# Changing a minibinder against an HI0074 family nucleotidyltransferase subunit

The target is the substrate-binding subunit of an HI0074 family nucleotidyltransferase from Peptostreptococcaceae.

Target sequence: MHVFEQSWKVMKLYLEDQGILDEAVAPRSTIRCAIKHKLISDGDIWIEMMLDRNRTSHMYDETTALNIVKLVKEKYVFEFEKLKDFLEN

Starting binder: MSARGRRILGRLSQLAQGVSPEETLRQLAEDSREAADDPELMDIVAALRAYARFDRDFRRLYRSR

Modelled complex:
């Protein structure tokens, strides 16, 4: 899930710009650090995205692809929107 | 599922592989016109367009420093 890759990297850059160093190194640690510093509030959804990325990074069967589309519509879009709004303000 | 539907779902894989979100959005605009008569395909197109737009927006924020 490439949007997740861009999202956690953007969180990392923001945290570094705030002087928070050596905590946001990898996806899971970046999510934890982002929760701690209030960039995001729903860590469970972000961890779910991270796990989905690990399962679906290359090839999708039809059932898996449809399930991801459903999750994007129902859950992930709202988290992306909140993060984008935070970073742009 | 139809060949059209499989092609549209394939946009998810190309985004996951790092293909340009701008190119993917252009393709999805054409997909939207082709899928206009199929509500299930339109739902899929809409979700993928949202996904690609966030991919684009986060890349821009990442590069803007």
């Amino acid at each position: 899930m490439h949007v997740f890759e861009q999202s956690w990297k953007v969180m990392k850059l923001y945290l570094e710009d705030q002087g928070i160093l050596d905590e946001a190194v990898a996806p899971r640690s970046t999510i934890r650090c982002a929760i701690k510093h209030k960039l995001i509030s729903d860590g469970d959804i972000w961890i779910e995205m991270m796990l989905d990325r690990n399962r679906t990074s290359h090839m999708y069967d039809e059932t898996t692809a449809l399930n991801i589309v459903k999750l994007v519509k129902e859950k992930y879009v709202f988290e992306f929107e909140k993060l984008k709004d935070f970073l742009e303000n | 599922m139809s060949a059209r539907g499989r092609r549209i779902l394939g946009r998810l894989s190309q985004l996951a592989q790092g293909v340009s979100p701008e190119e993917t959005l252009r393709q999805l605009a054409e997909d939207s016109r082709e899928a206009a008569d199929d509500p299930e395909l339109m739902d899929i197109v809409a979700a993928l367009r949202a996904y690609a737009r966030f991919d684009r927006d986060f890349r821009r924020l990442y590069r803007s420093r």

Every structure here is a prediction, and every outcome is inferred from those structures rather than measured.

## Round 1: L12F

L12F gives a predicted loss against the starting design. In the binder's first helix, L12 rests against target A65 and I68. Phenylalanine keeps I68 but trades A65 for Y60 and V69, suggesting that the rigid ring fits this spot less well than leucine.

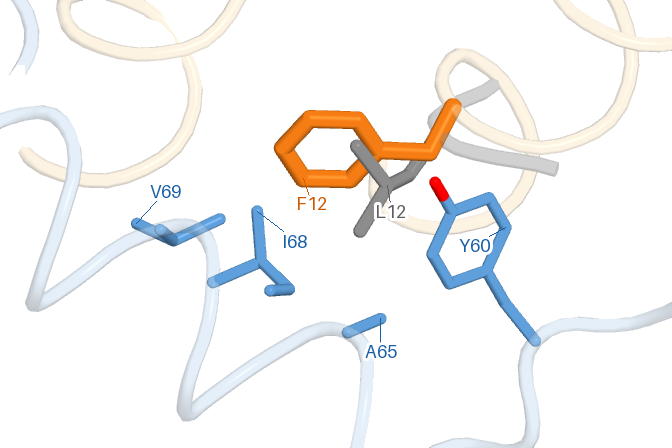
L12F near target Y60, A65, I68 and V69, with the old side chain gray, the new one orange and target residues blue. Only one of the repeated predictions is pictured each time, with dashes for its possible hydrogen bonds; the text counts only contacts that most of the models share.

## Round 2: I44R + Y62H

For I44R + Y62H, the predicted effect is strongly negative, and the binder cannot be placed reliably. Both positions lie in its third helix, where I44 met target L66 and V69, and Y62 met K9, V10 and L13. A charge on the greasy L66 and V69 patch may be costly, but either change could be responsible.

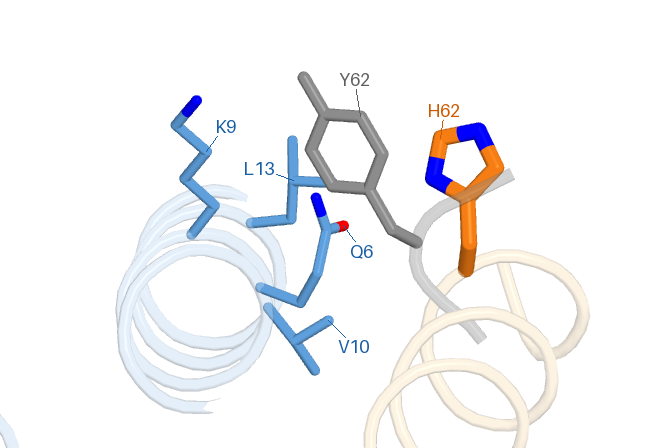
Y62H overlaid on the earlier pose, beside target Q6, K9, V10 and L13.

## Round 3: A47E + A50K

A47E + A50K brings a large predicted loss, with no trustworthy model of the complex. These third-helix alanines sat close to the target, A47 against K73 and A50 grazing V77. Glutamate could in principle pair with K73, but there may be too little room for long, charged side chains. Their separate effects are unknown.

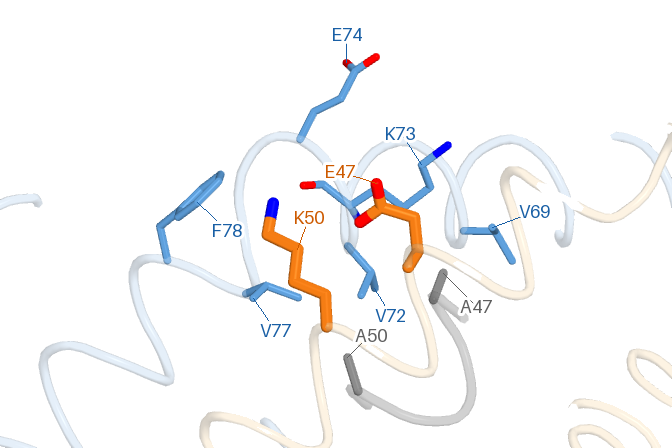
A47E + A50K overlaid on the earlier pose, near target V69, V72, K73 and V77.

## Round 4: Y51L

Y51L yields a predicted gain and becomes the best design so far. Midway along the third helix, tyrosine touched target M1, V3 and V72 and hydrogen-bonded to the backbone of H2. Leucine keeps only V72, while binder L9 picks up target E62. A compact hydrophobic group may let the helices settle better, outweighing the lost hydrogen bond.

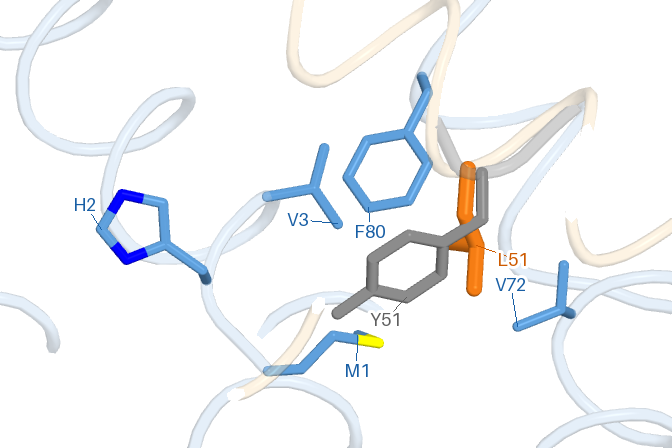
Y51L among target M1, H2, V3, V72 and F80.

## Round 5: A16L

With A16L added to the Y51L design, the predicted effect is negative. This first-helix alanine only skimmed target M1, H2 and T56. Leucine makes fuller contact with target M1, so the contacts alone do not explain the loss.

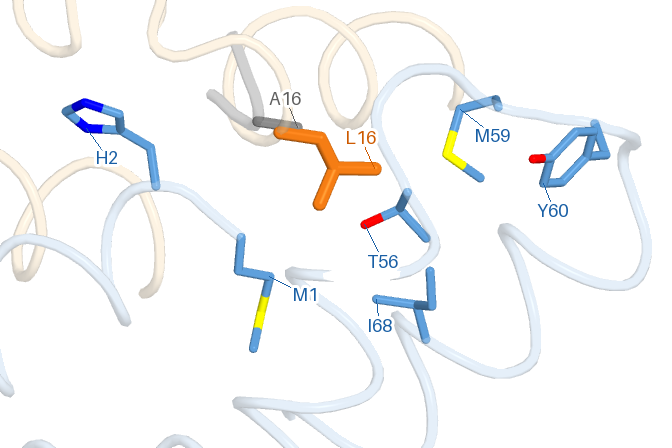
A16L near target M1, H2 and T56.

## Round 6: L51P

L51P causes a large predicted loss and leaves the binding geometry uncertain. The leucine lay against target V72. Proline lacks the backbone NH needed for helical hydrogen bonding, so it probably distorts the helix that supplies most of the interface.

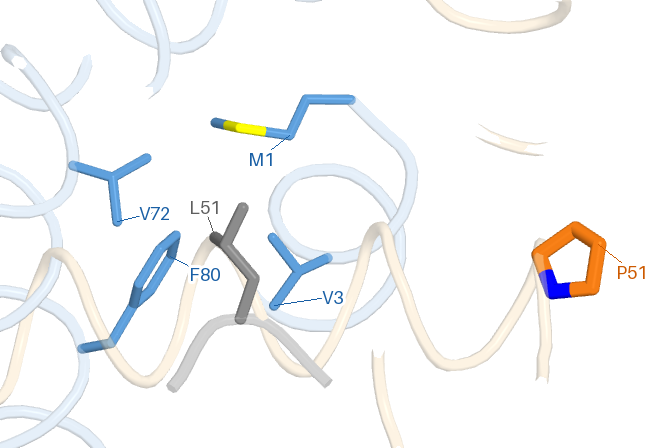
L51P overlaid on the earlier pose, near target M1, V3, V72 and F80.

## Round 7: M1F + R65N

The predicted effect of M1F + R65N, at the binder's two ends, is strongly negative. Binder M1 touched target E62 and L66, and phenylalanine retains only E62. R65 leaned on target L13 and formed a salt bridge with D17, whereas the shorter, neutral asparagine loses the bridge and scarcely reaches L13. Either end could account for the result.

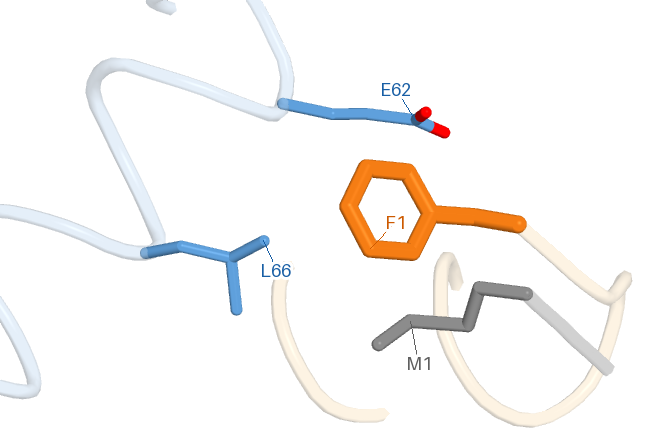
M1F beside target E62 and L66.

## Round 8: L12Y + L15W

L12Y + L15W produces a large predicted loss. In the first helix, Y12 gives up leucine's contacts with target A65 and I68 and only brushes target M1. W15 lies against target H2 and V3, where leucine just grazed H2.

The third helix's contacts shift too: A47 gains target V69 and L51 gains V3 and F80, but D55 loses V3 and F58 loses Q6. The bulky rings may displace the binder, although neither can be blamed alone.

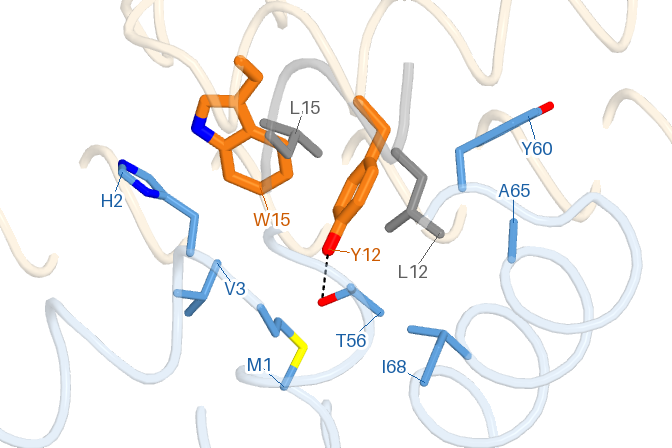
L12Y + L15W near target M1, H2, V3, A65 and I68.

## Round 9: L9M

L9M leads to a large predicted loss. From the first helix, L9 contacted target E62, A65 and L66. Methionine keeps only A65 and adds Y60, and binder M1 also loses L66. New contacts from binder L51 to target F80 and binder D55 to target H2 do not compensate. Leucine's branched shape seems to matter here, beyond its hydrophobicity.

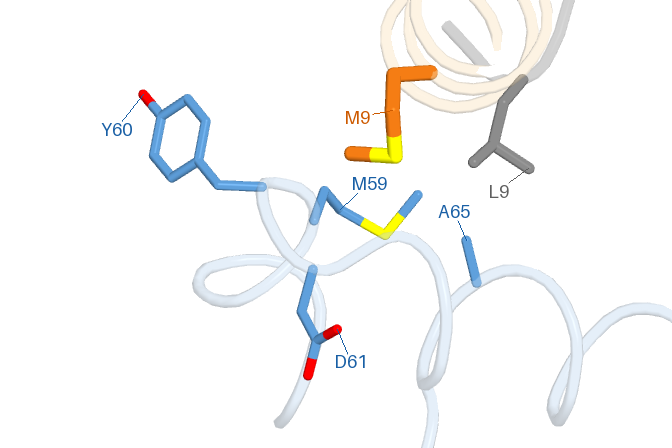
L9M near target M59, Y60, D61 and A65, with the old binder overlaid on the new pose.

## Round 10: L48K

For L48K, the predicted effect is strongly negative, and no dependable placement emerges. This third-helix leucine only lightly touched target V69, so lost target contact explains little. It may instead support the binder's own hydrophobic core, where a charge would be poorly tolerated.

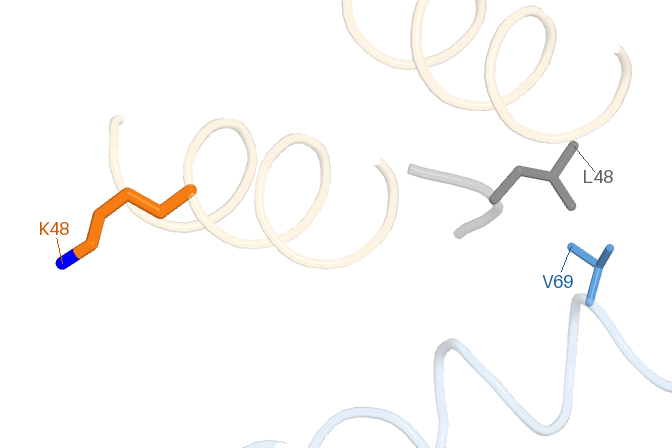
L48K overlaid on the earlier pose, beside target V69.

## Round 11: F58L

F58L results in a large predicted loss, with the binder's position left in doubt. From the third helix, F58 nestled among target V3, Q6, S7, F80, L83 and K84, bridging two target helices. Leucine is also hydrophobic, but probably cannot fill the space that the broad ring occupies.

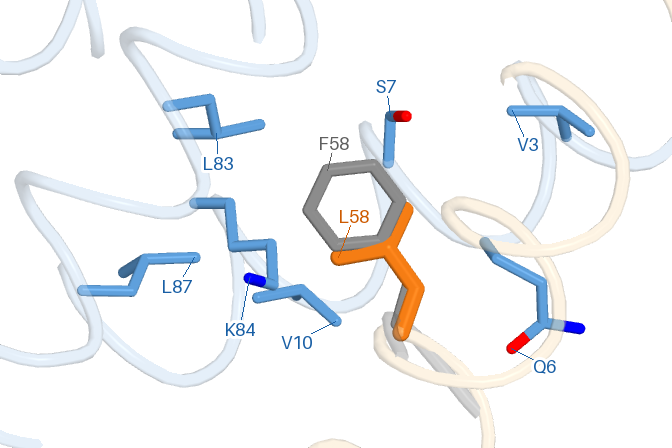
F58L among target V3, Q6, S7, V10, L83, K84 and L87.

## Round 12: D43A

D43A is predicted to be about neutral, and the Y51L design remains the best so far. Early in the third helix, D43 formed a salt bridge with target K73, which alanine hardly reaches. The bridge appears dispensable, perhaps because water solvates the separate charges nearly as well.

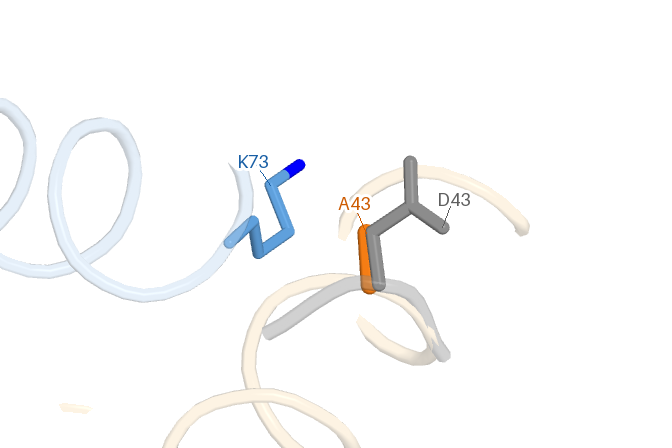
D43A beside target K73.

## Round 13: L9Y

With L9Y comes a large predicted loss. Tyrosine keeps leucine's contact with target E62 and hydrogen-bonds to the backbone of D61, but leaves A65 and L66. Binder M1 also loses target L66, and binder L12 loses I68. Binder L51 gains target V3 and F80, and binder R60 forms a salt bridge with E88, yet these apparently cannot replace the first helix's hydrophobic packing.

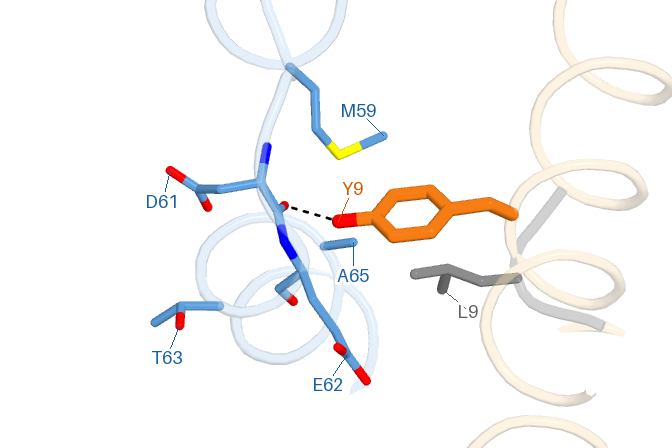
L9Y near target D61, E62, T63 and A65, with the old binder overlaid on the new pose.

## Round 14: F54A

The predicted effect of F54A is positive, making Y51L + F54A the best design so far. The third-helix phenylalanine spread across target V77, F80, E81 and K84, and alanine keeps only F80. However, binder A47 now meets target V69 and V72, and binder A50 meets V77. The ring may have propped the helix away from the target, so that removing it allows a closer fit.

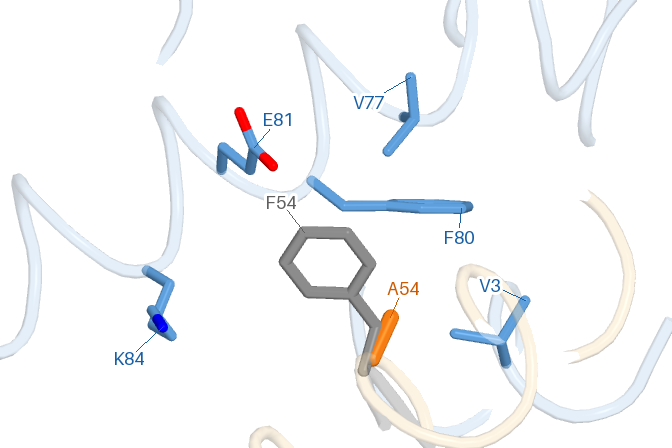
F54A near target V77, F80, E81 and K84.

## Round 15: M42Q + Y62N

M42Q + Y62N delivers a predicted gain, and both changes join the best design so far. Binder position 42 has no lasting target contact before or after. Near the end of the third helix, N62 gives up tyrosine's contact with target L13 but keeps K9 and V10. It also hydrogen-bonds to target Q6 and to the backbone of Q6 and V10, while binder F58 gains V10.

A short amide suits these polar groups and offers a plausible explanation, but M42Q could contribute through the binder's own structure.

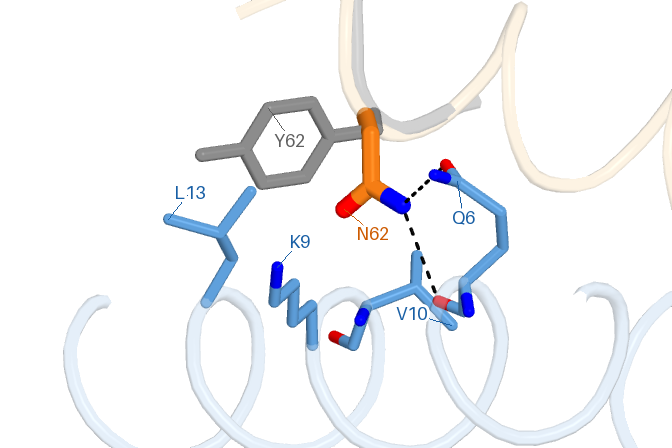
Y62N beside target Q6, K9, V10 and L13.

## Round 16: A47W

Adding A47W has a strongly negative predicted effect. Binder A47 fitted against target V69 and V72, whereas tryptophan lies on K73 and V77. Binder L51 gains target V3, but A16 loses target T56 and L61 loses L87. The large ring probably wedges the surfaces apart, consistent with the earlier loss when E47 accompanied K50.

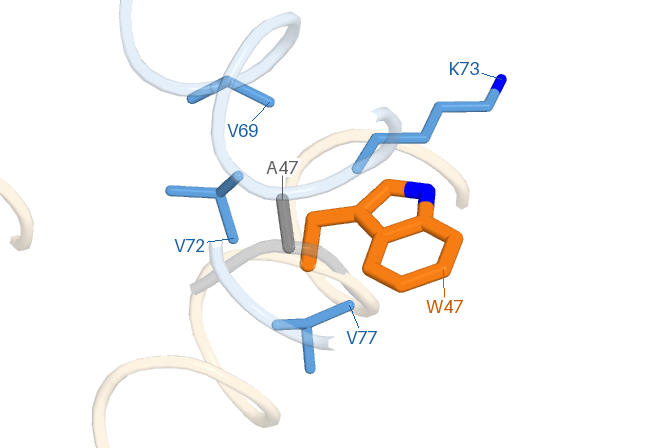
A47W near target V69, V72, K73 and V77.

## Round 17: L9Y

On the design that now includes F54A + M42Q + Y62N, L9Y again gives a large predicted loss. Leucine's contacts with target E62, A65 and L66 give way to glancing ones with Y60, D61 and A65. Binder A47 trades target V69 for K73, and binder D57 loses its salt bridge with K84. Tyrosine seems a poor fit in both backgrounds.

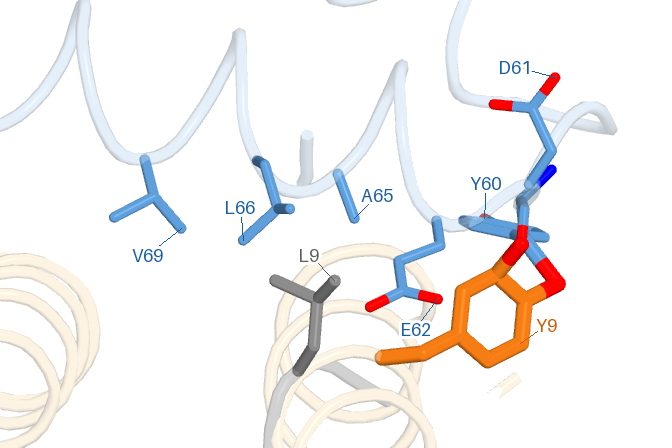
L9Y near target Y60, D61, E62, A65 and L66.

## The final design

The best design overall carries M42Q + Y51L + F54A + Y62N. It shows a large predicted gain over the start, and its interface is modelled with confidence.

Final binder: MSARGRRILGRLSQLAQGVSPEETLRQLAEDSREAADDPELQDIVAALRALARADRDFRRLNRSR

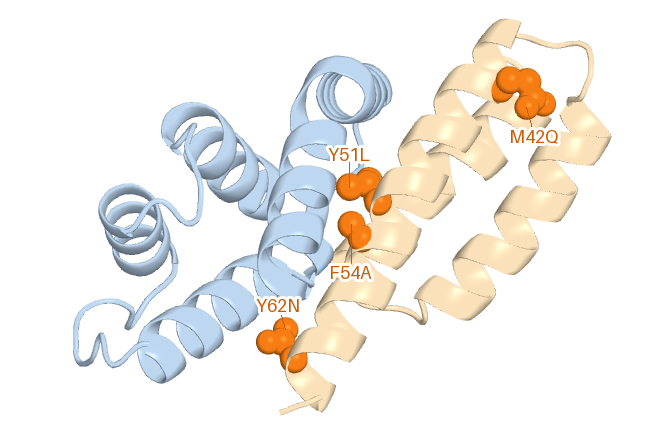
The final complex, with the target pale blue, the binder pale orange and side chains that differ from the start as orange spheres.

## What this target wants from a binder

The predictions favor a third helix that lies close to the target. Binder position 58 calls for a broad hydrophobic ring in the site around target V3, V10, F80 and L83. Nearby, smaller side chains do better: leucine at binder position 51 against target V72 and F80, and alanine at 47 and 54. Asparagine at 62 offers hydrogen bonds around target Q6 and V10, though its gain is seen only together with M42Q.

In the first helix, the predictions favor leucines at 9 and 12 against target A65, L66 and I68, and alanine at 16. They disfavor aromatic rings at 9, 12 and 47, methionine at 9, proline at 51 and lysine at 48. Charges at 44, 47 and 50 are suspect, but appear only in paired changes. The salt bridge from binder D43 to target K73 looks optional. Overall, a close fit along the helices appears to matter more for predicted binding than the reach of a large side chain.